Client: A tryptophan sits among the leucines and valines of this site on a bacterial AraC family transcriptional regulator. How does the 65-residue minibinder meet it?

Target: MSCYSADSHAARIARVLLDELAEMPRERFNLPISDHPKIRAIADALAARPSDRSTLSDWAKRVAMSDRSLARLLVRETGLTFGRWRQQLHLVVALRDLASGEAVQNVAAELGYDSVNAFITMFKKAVGSTPAQYFVRRNAPTR

Starting binder: FADMLFDMAMKTLLKTKDPNAIKILSDAAAEVLQQYQEAGEEENFKKLSAMYKKKIDAVKKKLSQ

The two are predicted to dock like this:
Amino acid sequence: MSCYSADSHAARIARVLLDELAEMPRERFNLPISDHPKIRAIADALAARPSDRSTLSDWAKRVAMSDRSLARLLVRETGLTFGRWRQQLHLVVALRDLASGEAVQNVAAELGYDSVNAFITMFKKAVGSTPAQYFVRRNAPTR
Amino acid sequence: FADMLFDMAMKTLLKTKDPNAIKILSDAAAEVLQQYQEAGEEENFKKLSAMYKKKIDAVKKKLSQ
Repeated sequence: MSCYSADSHAARIARVLLDELAEMPRERFNLPISDHPKIRAIADALAARPSDRSTLSDWAKRVAMSDRSLARLLVRETGLTFGRWRQQLHLVVALRDLASGEAVQNVAAELGYDSVNAFITMFKKAVGSTPAQYFVRRNAPTR
Repeated sequence: FADMLFDMAMKTLLKTKDPNAIKILSDAAAEVLQQYQEAGEEENFKKLSAMYKKKIDAVKKKLSQ
């Protein structure tokens, strides 16, 4: 155990997110790295309200772009279509909220999943383990 | 995906102005960059190094407010 065993709640959440980053295969870092302000603004808004059902067109209006221009920008900056990019944002939000101690059922509802099983299936496909298995492994004291 | 994880960690730490924010973010960035350096992925190392420095500098600025 490290010498600052009294990590804040925020620090514990951040460490879960950053441990996932550190364990990510380098092949996944081939996705374009983006700090484009319009992409970041959409990501921030979606992270704040993950169940937001705004379409690509709705977001394009909010950032003063045509639908086509935003779609192209997203692919250029992230390598992903809007739908896939939104799913990755949902995964990051899920990791944050699960790390904060939220129940799996509540996280599924916040992301707009119709059922807890649908959320668990998405999470396992994306991460390789269920939410329960993931956090048992992450809570092991070997690190 | 990687930039999303780092950005969410940044936001989480900034929300409470965690006193360890810079250390936590810097240590994580260094761990990732070391993997790229050891693998010899020069172009990705340079891109990520610049990106992480920019993000951490922005956090330092916000914490000083």

Consultant: Binder helix 1 lies along that hydrophobic surface, with M4 against the tryptophan, target W85. Helix 2 adds contacts alongside, and helix 3 reaches the target loop carrying I33 and D35. All structures and effects here are computed, not measured, so real binding may differ.

Client: The first round is N44→Q, in binder helix 3. What happens?

Consultant: Predicted affinity is about unchanged. Asparagine only grazes target N30, and the longer glutamine only grazes target F29. Binder D7 gains a salt bridge with target R40 while binder V32 and A39 lose some packing, which may balance out. The starting design remains the baseline.

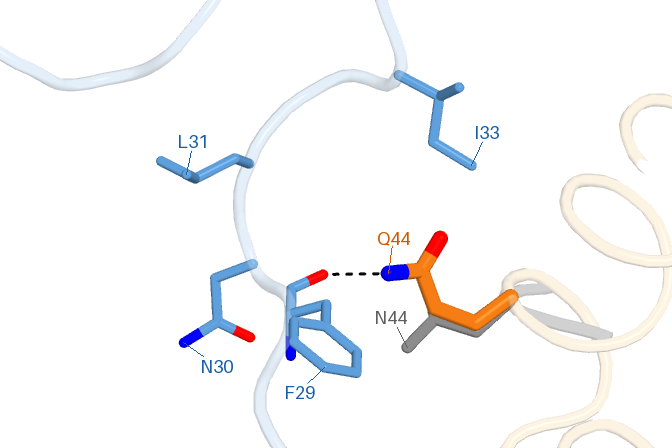
N44→Q near target F29 and N30, with the old side chain gray, the new one orange and target residues blue. The close-ups each come from a single predicted structure, whose polar contacts are dashed; the text counts only contacts that most of the models share.

Client: What about F1→M + K55→R + A58→E?

Consultant: Predicted affinity rises sharply, and this becomes the baseline. At the binder's N-terminus, methionine keeps phenylalanine's contacts with target M24, L91 and V92. In helix 3, where neither old residue has a steady partner, R55 forms a salt bridge with target D35, though near the like charge of target R40, and E58 brushes that arginine. The new bridge is a plausible contributor, but the mutations share the credit.

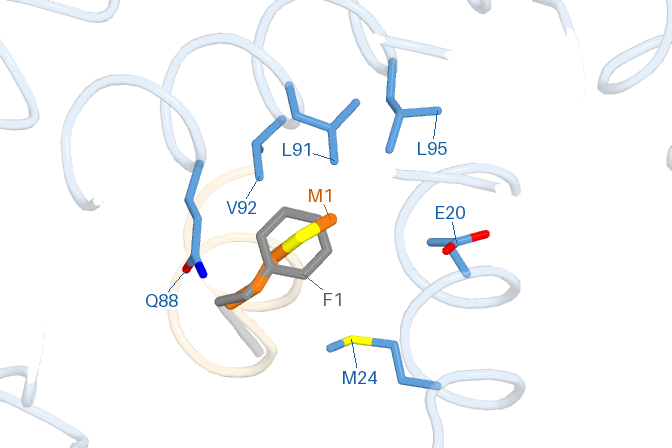
F1→M beside target M24, Q88, L91 and V92.

Client: How does D18→E + Q35→M + N44→Q fare?

Consultant: It is expected to hurt, so the baseline stays. Binder E18, in a loop, preserves the hydrogen bond to target S8, and position 44 stays peripheral. In helix 2, methionine gives up glutamine's hydrogen bond to the backbone of target A22 and rests against target A22 and R26 instead. That may be a poor trade, though it is not isolated.

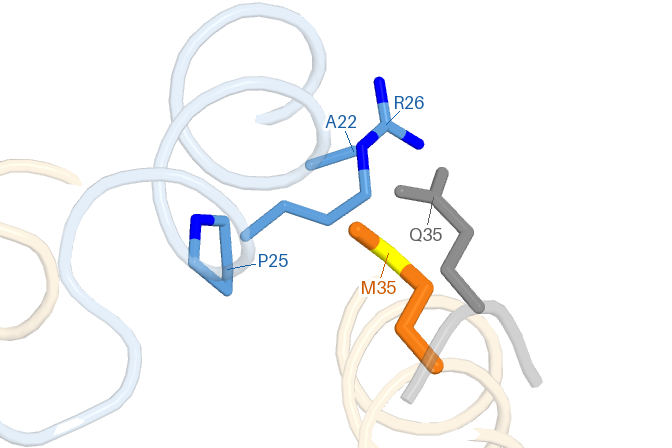
Q35→M beside target A22, P25 and R26.

Client: And L13→E + Y52→F?

Consultant: Predicted affinity falls steeply, and the binder cannot be placed reliably. In the baseline, L13 of helix 1 covers target A11 and A14, while Y52 of helix 3 hardly reaches target L21. A carboxylate facing nonpolar alanines would shed water without gaining a partner, which makes it the likelier cause.

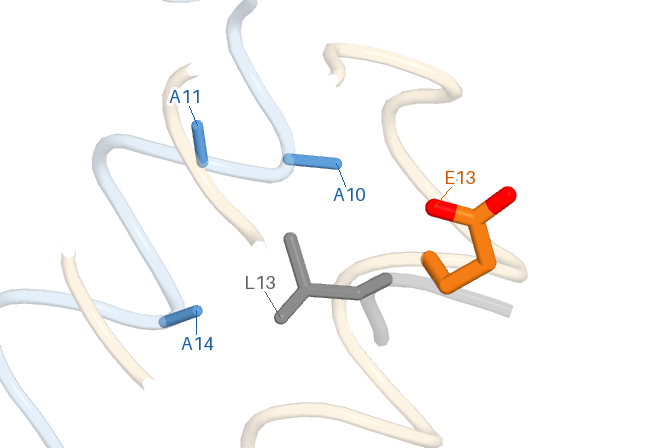
L13→E, overlaid on the baseline pose, near target A10, A11 and A14.

Client: What does N44→Q do alone on the current baseline?

Consultant: It is expected to make little difference and is not kept. A glancing contact with target F29 becomes one with target L31. This suggests that the loss in the earlier combination comes from the mutations at binder 18 or 35.

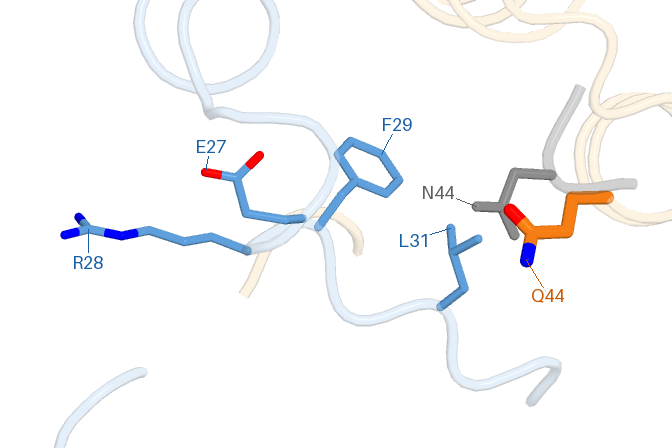
N44→Q near target E27, R28, F29 and L31.

Client: How about T16→M, toward the end of helix 1?

Consultant: That is expected to reduce affinity. Threonine skims target A10, whereas methionine settles against it, so the contacts do not explain the loss. More contact does not automatically make a better design, and threonine stays.

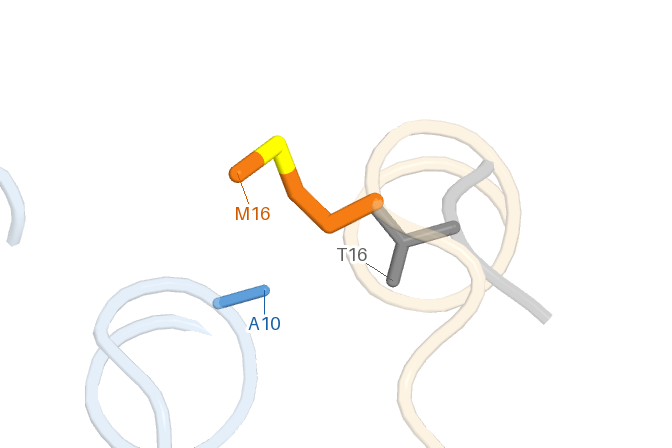
T16→M beside target A10.

Client: What comes of M51→F, in helix 3?

Consultant: It is expected to enhance affinity and joins the baseline. Both side chains lie against target I33, but a rigid aromatic ring may give that branched residue a firmer seat. Binder D3 and N44 also gain hydrogen bonds to the backbone of target S34 and L31, respectively, consistent with a closer fit along the loop.

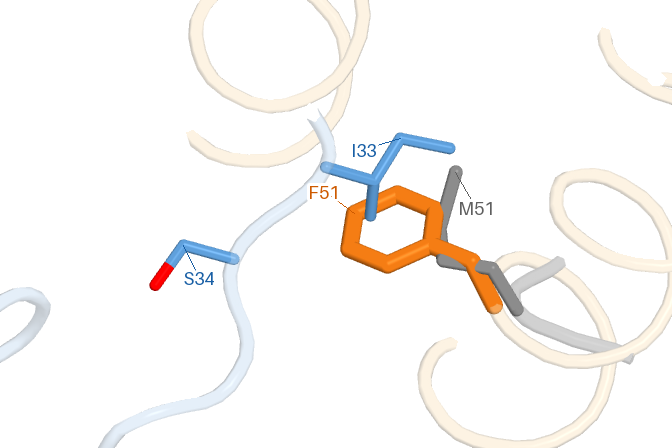
M51→F beside target I33 and S34.

Client: And D18→Y, in the loop after helix 1?

Consultant: Predicted affinity falls a long way. Aspartate's hydrogen bond to target S8 disappears, and the ring leans on target A11, which binder L13 and I24 no longer contact. Tyrosine seems to remove a polar anchor while displacing its neighbors, so the baseline keeps aspartate.

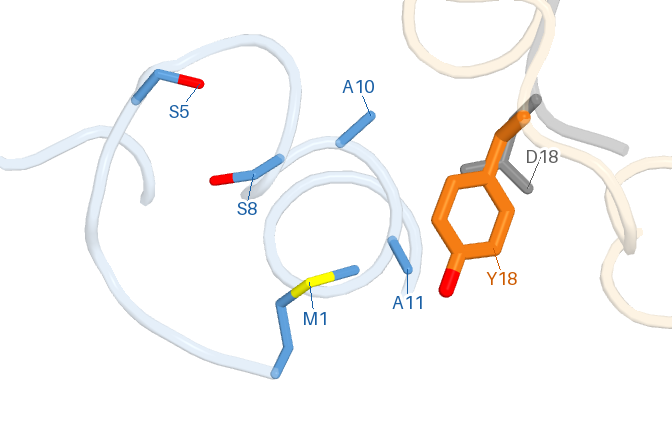
D18→Y near target S8, A10 and A11.

Client: What does R55→W do?

Consultant: It is expected to hurt badly. Arginine's salt bridge with target D35 is gone, and tryptophan scarcely reaches target R40. Removing the like-charge pairing at this position evidently does not compensate. Contacts shift elsewhere too, but this single mutation supports keeping a positive partner for target D35.

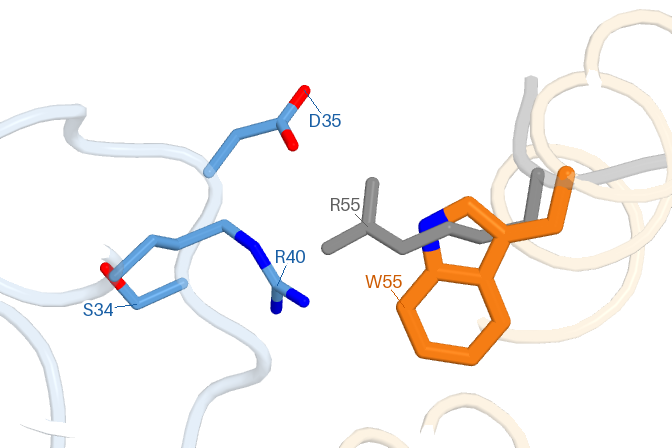
R55→W near target S34, D35 and R40.

Client: How does the round with D18→Q + Q35→I + K47→N turn out?

Consultant: The set is expected to reduce affinity greatly. Binder Q18 still hydrogen bonds to target S8, but isoleucine's side chain cannot bond to the backbone of target A22. In helix 3, the shorter asparagine loses lysine's hydrogen bonds to target N30 and the backbone of target L31. Those polar losses may add up, though their shares are unknown.

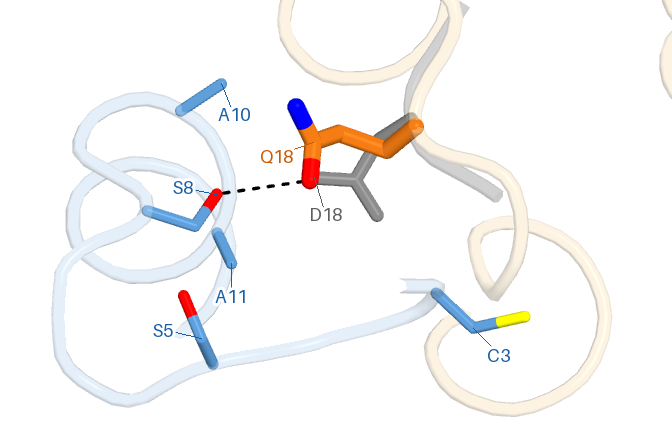
D18→Q near target S8, A10 and A11.

Client: What about M1→F + K11→E?

Consultant: Predicted affinity falls sharply. Phenylalanine meets the same target residues as methionine does in the baseline. In helix 1, however, lysine's salt bridge with target D44 gives way to two negative charges side by side. Repulsion is the natural suspect, although a cost from restoring phenylalanine cannot be excluded.

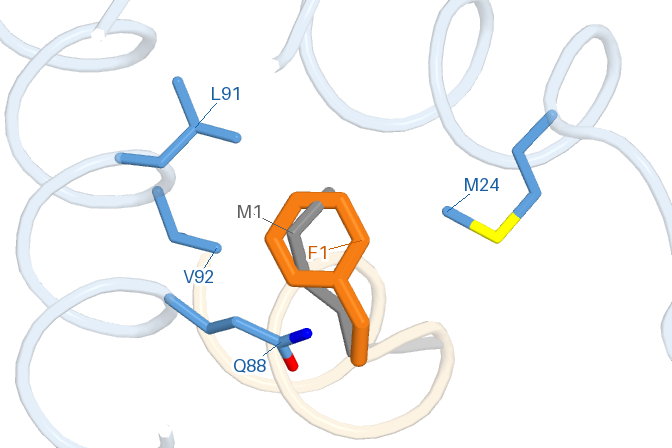
Binder M1→F beside target M24, Q88, L91 and V92.

Client: And A9→L + P19→E + K47→Y?

Consultant: These are expected to hurt severely, leaving no dependable bound arrangement. Binder A9 in helix 1 normally nestles against target A14, L17 and L18, where leucine probably lacks room. The set also removes the hydrogen bonding side chain of binder K47, and a proline that has no steady target contact but may shape the binder's loop. Any of them could contribute.

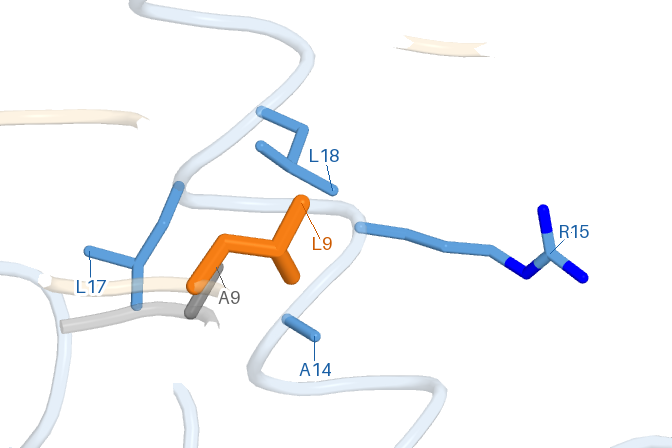
A9→L, overlaid on the baseline pose, near target A14, L17 and L18.

Client: What is the effect of F6→L + E41→S + Y52→M?

Consultant: Predicted affinity falls. Phenylalanine in helix 1 presses against target L18 and L21, which the smaller leucine only just reaches. Binder loop position 41 loses contacts that are already faint, and position 52 stays marginal at target L21. Thinner hydrophobic coverage at binder 6 seems the best explanation.

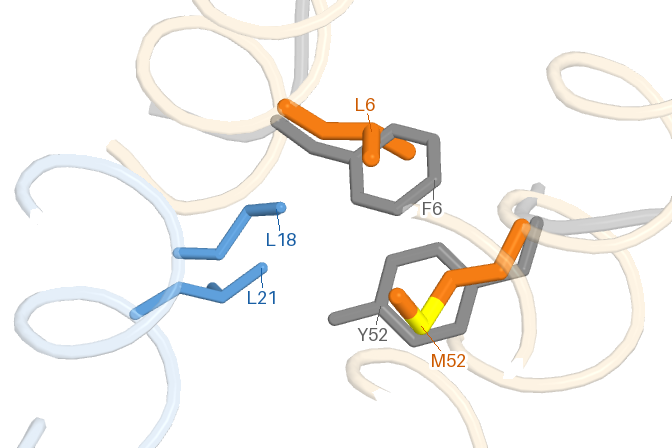
F6→L + Y52→M beside target L18 and L21.

Client: How about F6→V + Y36→I?

Consultant: This pair is expected to reduce affinity. Valine, like leucine, makes little contact with target L18 and L21. In helix 2, position 36 switches from target R26 to target F29. Both rounds suggest that binder 6 needs phenylalanine's reach, although neither changes it alone. The baseline is unchanged.

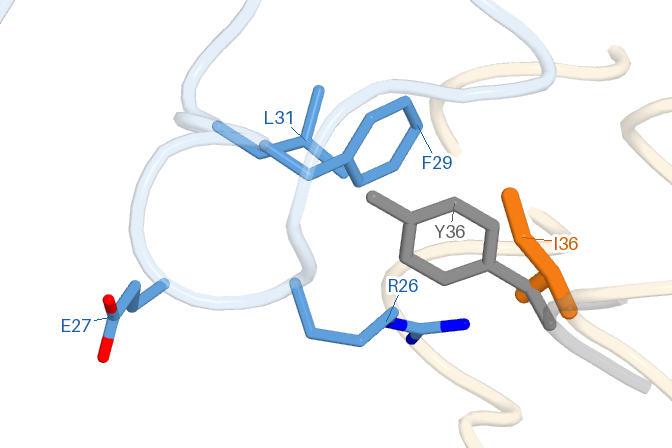
Y36→I near target R26, F29 and L31.

Client: What happens with K11→R + K61→E?

Consultant: Predicted affinity rises, and both mutations enter the baseline. Arginine retains the salt bridge with target D44 and adds packing against target D44 and A47, perhaps thanks to its longer reach and flat guanidinium group. Position 61 in helix 3 has no steady target contact either way. The visible gain is at binder 11, but an indirect effect from the glutamate remains possible.

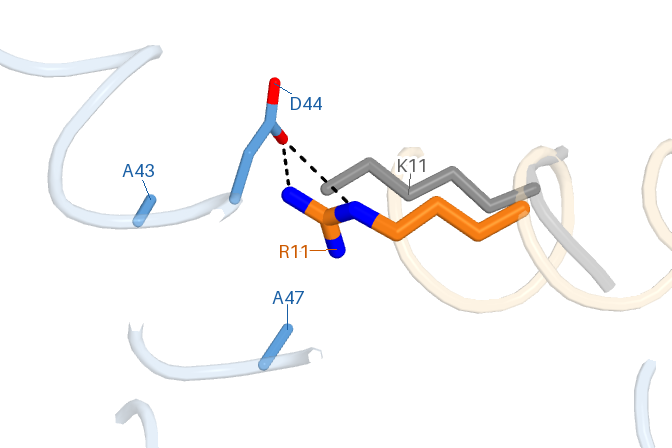
K11→R beside target A43, D44 and A47.

Client: And L13→I + L48→F?

Consultant: They are expected to hurt greatly, and no trustworthy placement emerges. In the baseline, binder L13 fits against target A11 and A14, and L48 of helix 3 against target L31 and I33. Both replacements are hydrophobic, so shape is the probable issue: isoleucine branches nearer the backbone, and phenylalanine is bulkier. Either or both could be responsible.

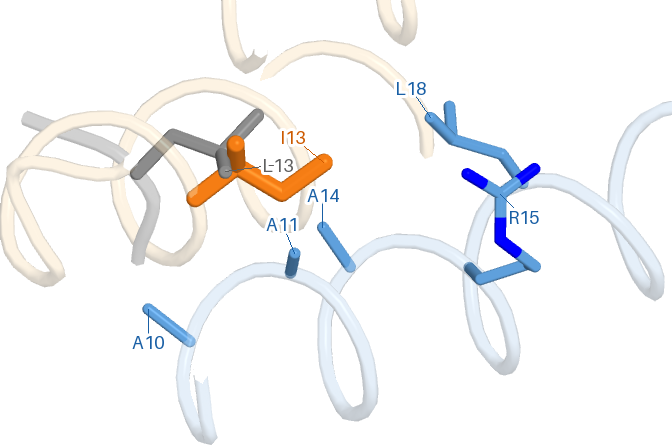
L13→I, overlaid on the baseline pose, near target A10, A11 and A14.

Client: What about F6→A + M8→W + K47→A?

Consultant: Predicted affinity falls steeply, and the bound position becomes uncertain. Baseline M8 in helix 1 threads among target L17, A47, V92, V93 and R96, a space that may not admit a rigid indole. The alanines meanwhile remove the ring that covers target L18 and L21 and the lysine that holds the target loop. Crowding and lost contact may both matter.

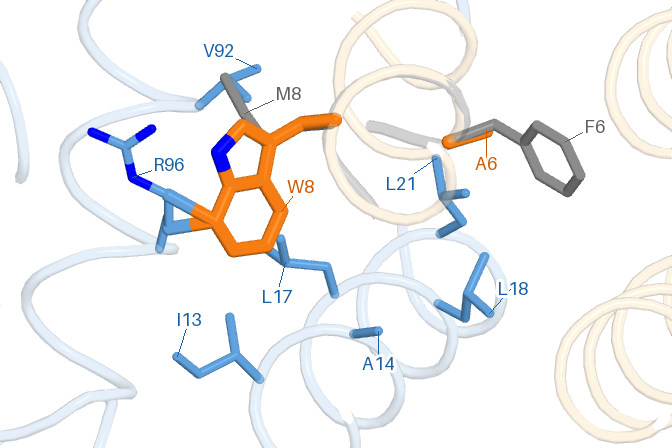
M8→W + F6→A near target L17, L18, L21, V92 and R96.

Client: Which design is best overall?

Consultant: The one carrying F1→M + K11→R + M51→F + K55→R + A58→E + K61→E. Its predicted affinity is far above that of the start, and its interface is modelled with confidence.

Final binder: MADMLFDMAMRTLLKTKDPNAIKILSDAAAEVLQQYQEAGEEENFKKLSAFYKKRIDEVKEKLSQ

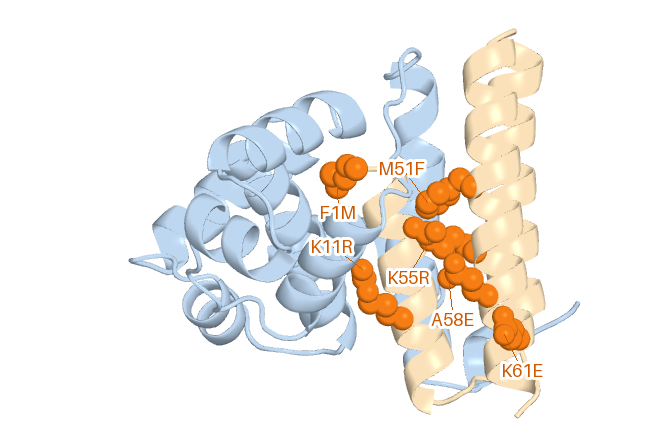
The final complex, with the target pale blue, the binder pale orange and side chains that differ from the start as orange spheres.

Client: So what does this target want from a binder?

Consultant: The predictions favor a closely fitted hydrophobic face on helix 1. Binder M1, M4, L5 and M8 cover the surface running from target W85 and V92 to target L17. The face appears to need a large ring at binder 6, a small residue at 9 and leucine at 13, though that evidence comes from combined mutations. On helix 3, L48 and an aromatic F51 cover target I33.

Around this core, they favor matched polar partners: binder R11 with target D44, binder K54 and R55 with target D35, and binder E58 with target R40. Hydrogen bonds hold the edges, from binder D18 to target S8 and from binder Q35 and K47 to the target backbone.

They disfavor charge or extra bulk in the snug hydrophobic positions, a smaller side chain at binder 6, an acid facing target D44, and giving up a hydrogen bond or salt bridge for a nonpolar contact.